# Recognition of a MoaD family protein by an antibody Fv

An arginine projected from a helix of the target, an archaeal MoaD family protein, into the heavy-chain loops of an antibody Fv, where it met an aspartate, a glutamate and an aromatic ring. Beside the helix, the target's strands offered a largely polar surface to both antibody chains. All structures and binding effects described here were computed, and none should be taken as an experimental observation.

Target sequence: MIHIQVRVFATLRKYLPAEFTLKIKKGTEIGKLFNLIFNRFPEAKESITSETEKDLYSRYILLKNGRNIVHLEKKKTILEKGDTISIFPPIGGGQLPTVSSF

Starting Fv: VH: EVQLVQSGAEVKKPGESLRISCKGSGYTFTVYDLEWVRQMPGKGLEWMGDILLFESITNYSPSFQGHVTISADKSISTAYLQWSSLKASDTAMYYCARNSFTKGASFDYWGQGTLVTVSS VL: DIVMTQTPLSLPVTPGEPASISCKSSQSLVGNPLEQRSRTWYLQKPGQSPQLLIYWVSKRYSGVPDRFSGSGSGTDFTLKISRVEAEDVGVYYCQNVFDDHYTFGQGTKLEIK

Binder residues carry the prefix HC (heavy chain) or LC (light chain), and residues without a prefix belong to the target. Numbering is sequential along each chain and follows no antibody convention. Each candidate was made from, and compared with, the best design so far, called the reference.

## The heavy-chain loops around Arg40 and Thr21

The first candidate carried HC Phe101His in CDR-H3. The phenylalanine had rested against Arg40 and Phe41 while its backbone paired with that of Thr21. In this binder, the substitution was predicted to boost binding, and it entered the reference. Histidine gave up Phe41 but kept the backbone pairing and the packing against Arg40, and it added hydrogen bonds to Thr21 and Arg40. A polar ring probably suited these partners better. Nearby, HC Val31 lost a backbone hydrogen bond to Arg40 and gained contact with Pro42, while LC Trp56 shifted from Glu19 to Thr21.

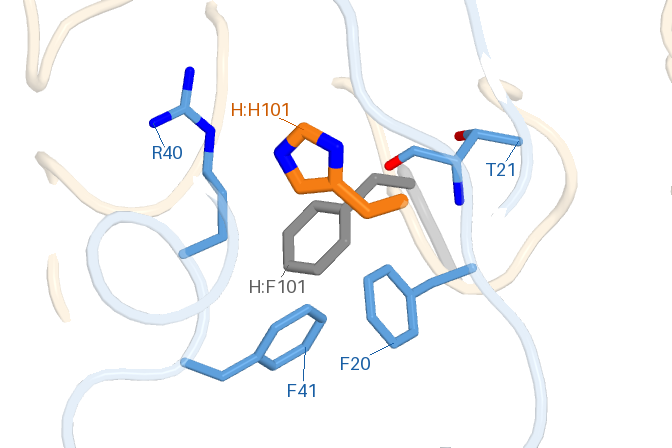
HC Phe101His, with the old side chain in gray, the new one in orange, and target residues Phe20, Thr21, Arg40 and Phe41 in blue. Here and below, any dashes link polar atoms that lie close in one sampled model; some don't hold up in repeat predictions, and the text doesn't count them.

HC Val31Asp placed a carboxylate in CDR-H1, where valine had lain against Arg40 and Pro42. Predicted affinity for the target worsened sharply, and the Fv could not be placed reliably. Proximity to an arginine was apparently not enough to make this a site for an acid.

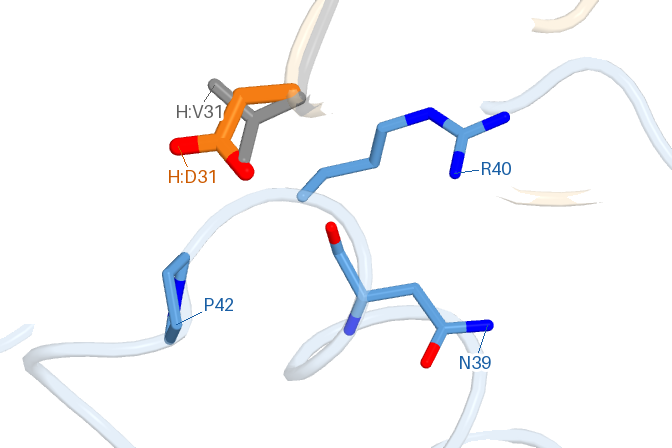
HC Val31Asp, overlaid on the reference pose beside Asn39, Arg40 and Pro42.

The next candidate combined HC Asn59Val + HC Ser100Pro + HC Gly104Phe + LC Arg37Leu. The asparagine had touched Met1, the serine and glycine had grazed Thr21, and the arginine had formed a salt bridge with Glu19. With these substitutions applied, binding was expected to weaken greatly. No dependable structure emerged. Loss of the salt bridge or distortion of CDR-H3 could have been responsible, but the effects could not be separated.

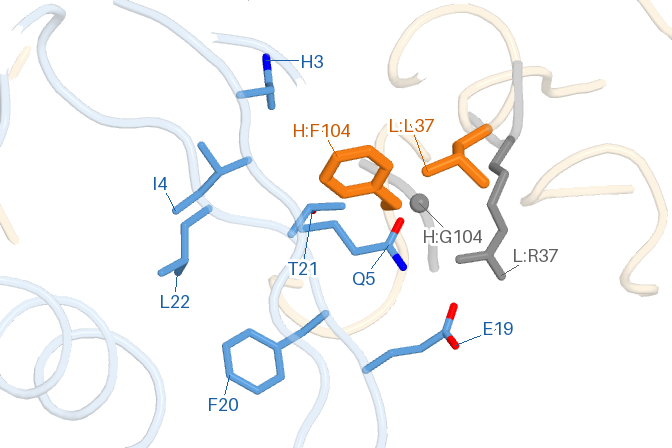
LC Arg37Leu and HC Gly104Phe, overlaid on the reference pose near Gln5, Glu19 and Thr21.

HC Val31Asn put a neutral amide in place of the valine that touched Arg40 and Pro42. When it was introduced, the modelled complex was much weaker, and its geometry was uncertain. Because asparagine fared like aspartate, charge alone was an unlikely explanation. The position seemed to prefer valine's small, branched, nonpolar surface.

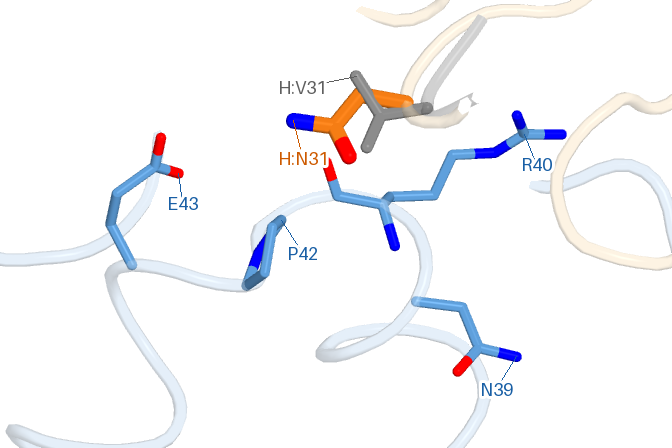
HC Val31Asn with Asn39, Arg40, Pro42 and Glu43.

In CDR-H2, HC Glu55Asn replaced a glutamate that had formed a salt bridge with Arg40 and a hydrogen bond with Asn39. The substitution was predicted to reduce binding severely, and no well-defined complex was obtained. Being shorter and uncharged, asparagine probably lacked both the reach and the attraction to hold the arginine.

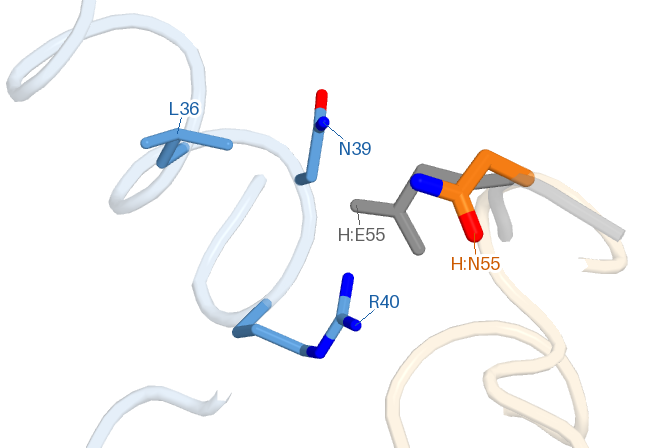
HC Glu55Asn, overlaid on the reference pose beside Leu36, Asn39 and Arg40.

HC Asp33Asn + HC Phe54Asp + HC His101Phe + LC Pro33Glu altered several loops at once. The aspartate had paired with Arg40, the phenylalanine had covered Asn39, and the histidine had bonded to Thr21 and Arg40. The proline had no persistent partner. Computed affinity fell steeply, leaving no trustworthy arrangement to inspect. Removing several contacts with the helix was a plausible cause, although the result said little about any single substitution.

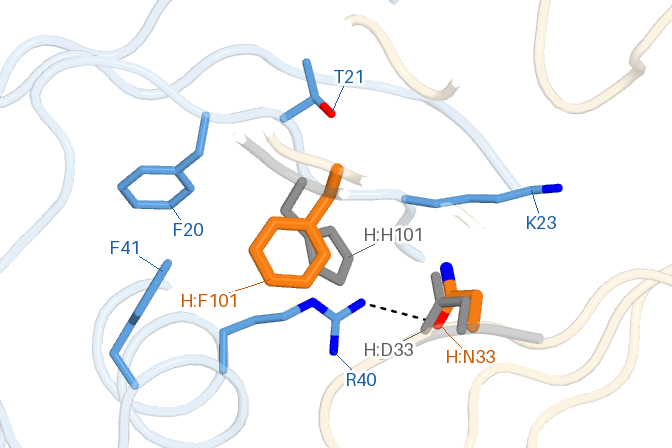
HC His101Phe and HC Asp33Asn with Thr21, Lys23, Arg40 and Phe41.

## The contacts at Lys23, Asn39 and Thr21

LC Asp100Leu changed a CDR-L3 residue that had leaned on Met1 and made a backbone hydrogen bond to Lys23. With leucine there, contact with the target was expected to weaken markedly, and the binding mode became uncertain. Leucine can make the same backbone bond, so the contacts did not fully explain the loss. The negative charge may have helped near the lysine.

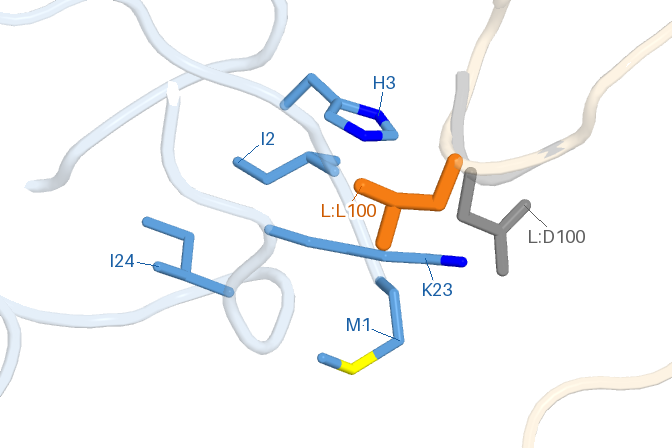
LC Asp100Leu, overlaid on the reference pose near Met1, His3 and Lys23.

HC Phe54Leu exchanged the ring lying against Asn39 for a smaller aliphatic group. The modelled complex was far weaker and had no settled orientation. Hydrophobic character alone appeared insufficient at this position.

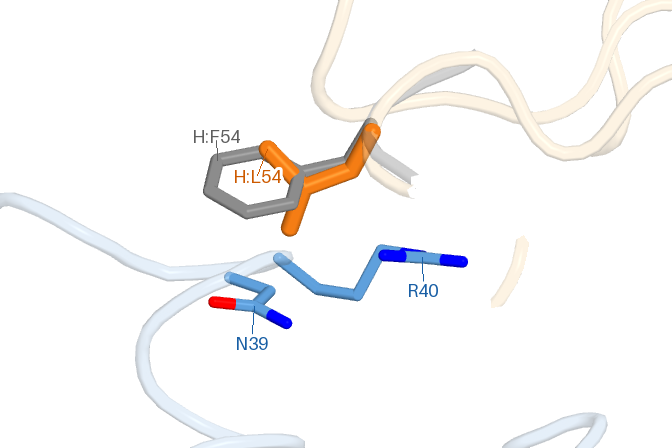
HC Phe54Leu, overlaid on the reference pose beside Asn39 and Arg40.

HC Phe54Asp, now made on its own, replaced the same ring on Asn39 with a short acid. In this binder, it was predicted to reduce binding greatly, and no reliable contacts could be assigned. Any attraction to neighboring Arg40 presumably failed to repay the lost packing.

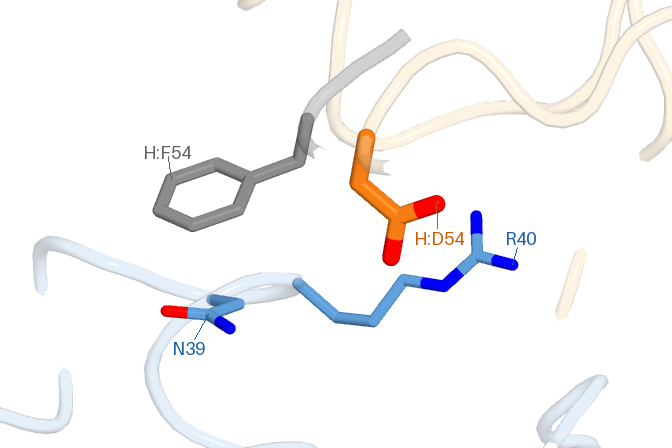
HC Phe54Asp with Asn39 and Arg40.

LC Trp56Asp made a comparable exchange in CDR-L2, where the indole had rested on Thr21. Predicted affinity worsened substantially, and the position of the Fv was left in doubt. Aspartate probably could not supply the broad surface of tryptophan, and its charge may have been unwelcome near Glu19.

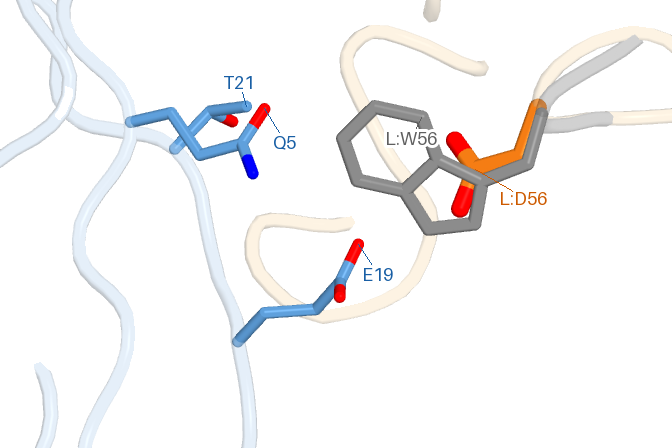
LC Trp56Asp, overlaid on the reference pose near Gln5, Glu19 and Thr21.

HC Phe54Ile offered Asn39 a beta-branched side chain in place of the phenyl ring. Binding was expected to weaken sharply, again without a dependable structure. Leucine, aspartate and isoleucine had now all fallen well short, which suggested that a flat aromatic face was what suited this part of the helix.

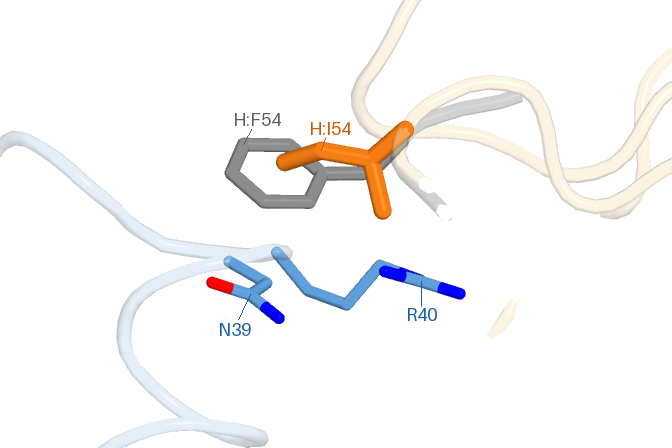
HC Phe54Ile, overlaid on the reference pose beside Asn39 and Arg40.

## Across the site from Arg7 to Arg40

LC Pro33Glu, earlier part of a combination, was next made alone. This CDR-L1 proline had made no lasting contact with the target. When glutamate was introduced, the modelled complex was much tighter, and the candidate became the reference. The new carboxylate formed a salt bridge with Arg7, and LC Leu34 regained a contact with Gln5 seen in the starting design. LC Arg37 also lay close to Arg7, so the acid may have both anchored the loop and eased the repulsion between the arginines. The earlier combination had concealed this benefit.

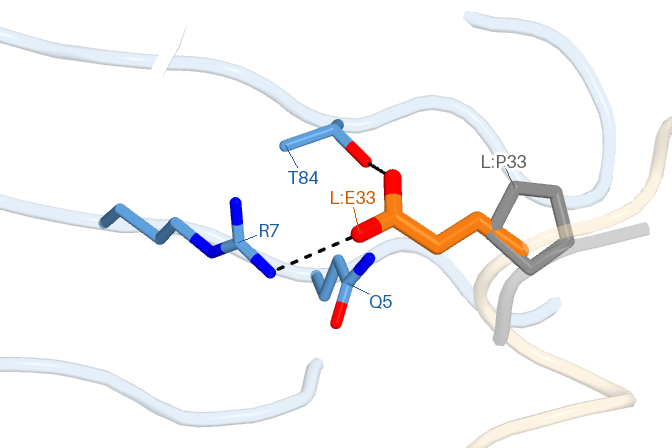
LC Pro33Glu with Gln5, Arg7 and Thr84.

HC His101Phe restored the original ring where histidine had been hydrogen bonded to Thr21 and Arg40. The reversion was predicted to reduce binding. Phenylalanine retained the bonds made by its backbone and recovered Phe41, but the side-chain hydrogen bonds disappeared. HC Val31 also lost Pro42, and HC Glu55 lost its bond to Asn39. Histidine had now outranked phenylalanine in two backgrounds, consistent with a preference for polarity here.

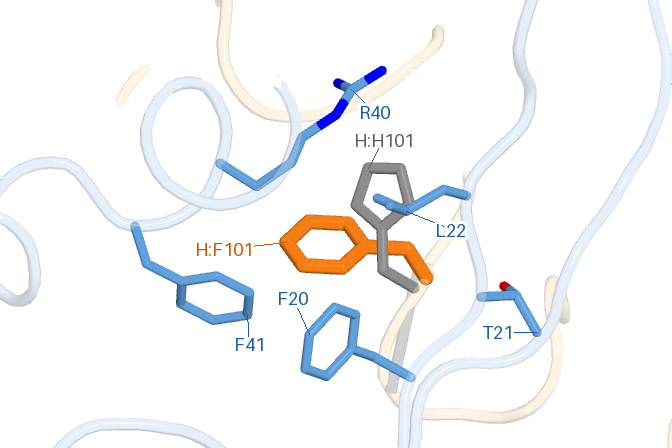
HC His101Phe with Phe20, Thr21, Arg40 and Phe41.

LC Glu33Leu replaced the salt-bridge partner of Arg7 with a nonpolar side chain of similar size. Computed affinity worsened greatly. Leucine found no stable contact, LC Leu34 and LC Arg37 both let go of Gln5, and HC Ile57 parted from Lys25. The advantage of glutamate therefore seemed to come from its carboxylate, since merely replacing proline was not enough.

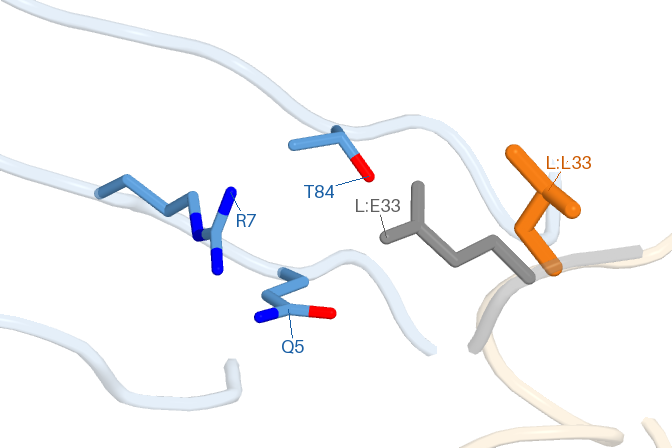
LC Glu33Leu with Gln5, Arg7 and Thr84.

HC Asp33Asn + HC Phe54Asp + HC Ile57Leu + HC His101Phe changed the residues that had engaged, respectively, Arg40, Asn39, Met1 with Lys25, and Thr21 with Arg40. With this set applied, contact with the target was expected to weaken drastically, and no credible placement was found. The glutamate facing Arg7 apparently could not offset so much change around the helix. HC Phe54Asp had been damaging alone, but the share of each substitution here remained unknown.

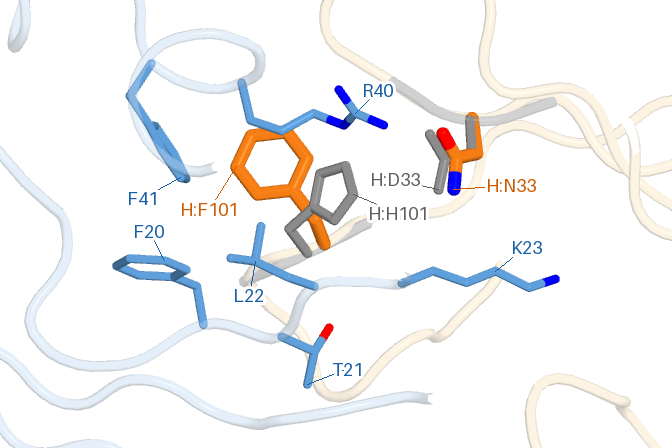
HC His101Phe and HC Asp33Asn, overlaid on the reference pose near Thr21, Lys23 and Arg40.

## The central strands and the loop at Gly82

Another candidate carried HC Ile57Gln + HC His101Gln + LC Glu35Trp + LC Val97Thr. The isoleucine had touched Met1 and Lys25, the histidine had bonded to Thr21 and Arg40, and the valine had lain against His3. The glutamate had no steady partner. The modelled complex was tighter, and all four substitutions passed into the reference.

HC Gln101 kept the backbone bonds to Thr21 and packed against Thr21 and Arg40, though without histidine's side-chain hydrogen bonds. HC Gln57 retained only Met1, LC Thr97 merely brushed His3, and LC Trp35 made no consistent contact. Elsewhere, LC Asn32 settled against Gly82 and bonded to its backbone, LC Phe98 gained a backbone hydrogen bond to His3, and HC Glu55 lost its bond to Asn39. Better seating of the light chain may have explained the gain, but no single substitution could be credited.

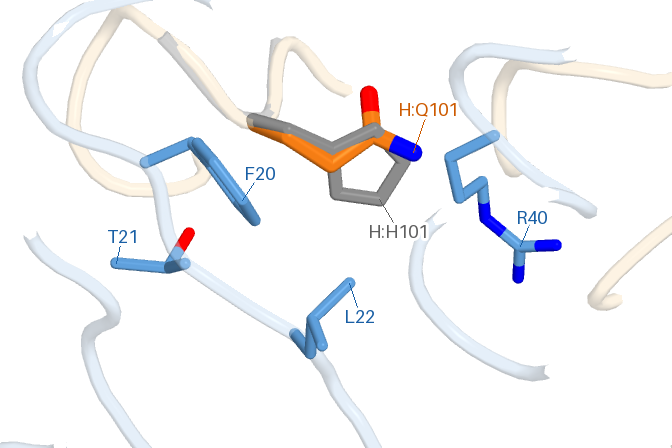
HC His101Gln with Phe20, Thr21, Leu22 and Arg40.

HC Asp50Glu + LC Asn32Glu + LC Leu34Phe + LC Phe98Ile involved much of the same surface. The aspartate had paired with Lys23, and the asparagine had bonded to Gly82. The leucine had nestled among His3, Ile4, Gln5 and Gly82, while the phenylalanine had touched Lys81 and Gly82 and made a backbone bond to His3. In this binder, the combination was predicted to reduce binding greatly, and it was not kept.

HC Glu50 preserved the salt bridge, but LC Glu32 disengaged, LC Phe34 lost Ile4, and LC Ile98 only skimmed His3. HC Gln101 also lost its packing, and LC Arg37 its bond to Gln5. New heavy-chain contacts, including a salt bridge from HC Asp33 to Lys23, did not compensate. A poorer fit around Gly82 was a likely contributor, although the substitutions were not examined separately.

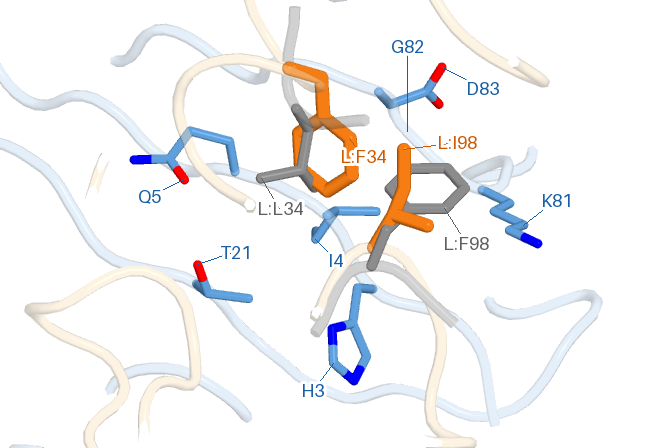
LC Leu34Phe and LC Phe98Ile with His3, Ile4, Gln5, Lys81 and Gly82.

## The interface as a whole

The best design differed from the start by HC Ile57Gln + HC Phe101Gln + LC Pro33Glu + LC Glu35Trp + LC Val97Thr. It was predicted to bind far better than the starting Fv, and its interface was modelled with confidence.

Final Fv: VH: EVQLVQSGAEVKKPGESLRISCKGSGYTFTVYDLEWVRQMPGKGLEWMGDILLFESQTNYSPSFQGHVTISADKSISTAYLQWSSLKASDTAMYYCARNSQTKGASFDYWGQGTLVTVSS VL: DIVMTQTPLSLPVTPGEPASISCKSSQSLVGNELWQRSRTWYLQKPGQSPQLLIYWVSKRYSGVPDRFSGSGSGTDFTLKISRVEAEDVGVYYCQNTFDDHYTFGQGTKLEIK

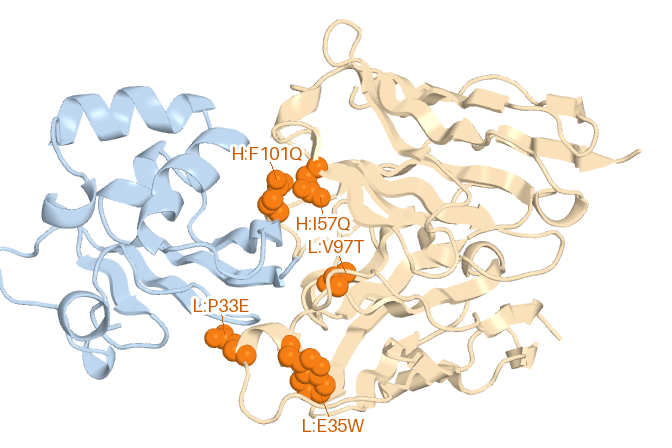
The final complex, with the target in pale blue, the binder in pale orange, and side chains that differ from the start as orange spheres.

The predictions favored acids facing the target's basic residues: HC Asp33 and HC Glu55 at Arg40, LC Glu33 at Arg7, HC Asp50 at Lys23, and LC Asp99 at Lys81. Single substitutions supported HC Glu55 and LC Glu33 directly, as they did LC Asp100 near Met1 and Lys23. The other pairings, like that of LC Arg37 with Glu19, rested mainly on modelled contacts.

Around these charges, the predictions favored a small nonpolar residue at HC 31 and aromatic rings at HC 54 and LC 56. HC 101 was best served by a polar residue, histidine or, in combination, glutamine, with its backbone paired to Thr21. More tentatively, LC Asn32, LC Leu34 and LC Phe98 suited the surface between His3 and Gly82.

The changes to avoid were neutralizing the interface acids, trading the rings at HC 54 and LC 56 for smaller groups, and replacing a packing residue with an acid simply because an arginine lay nearby. Added charge gave its clear predicted benefit where a previously unengaged position could reach Arg7 without giving up an existing contact.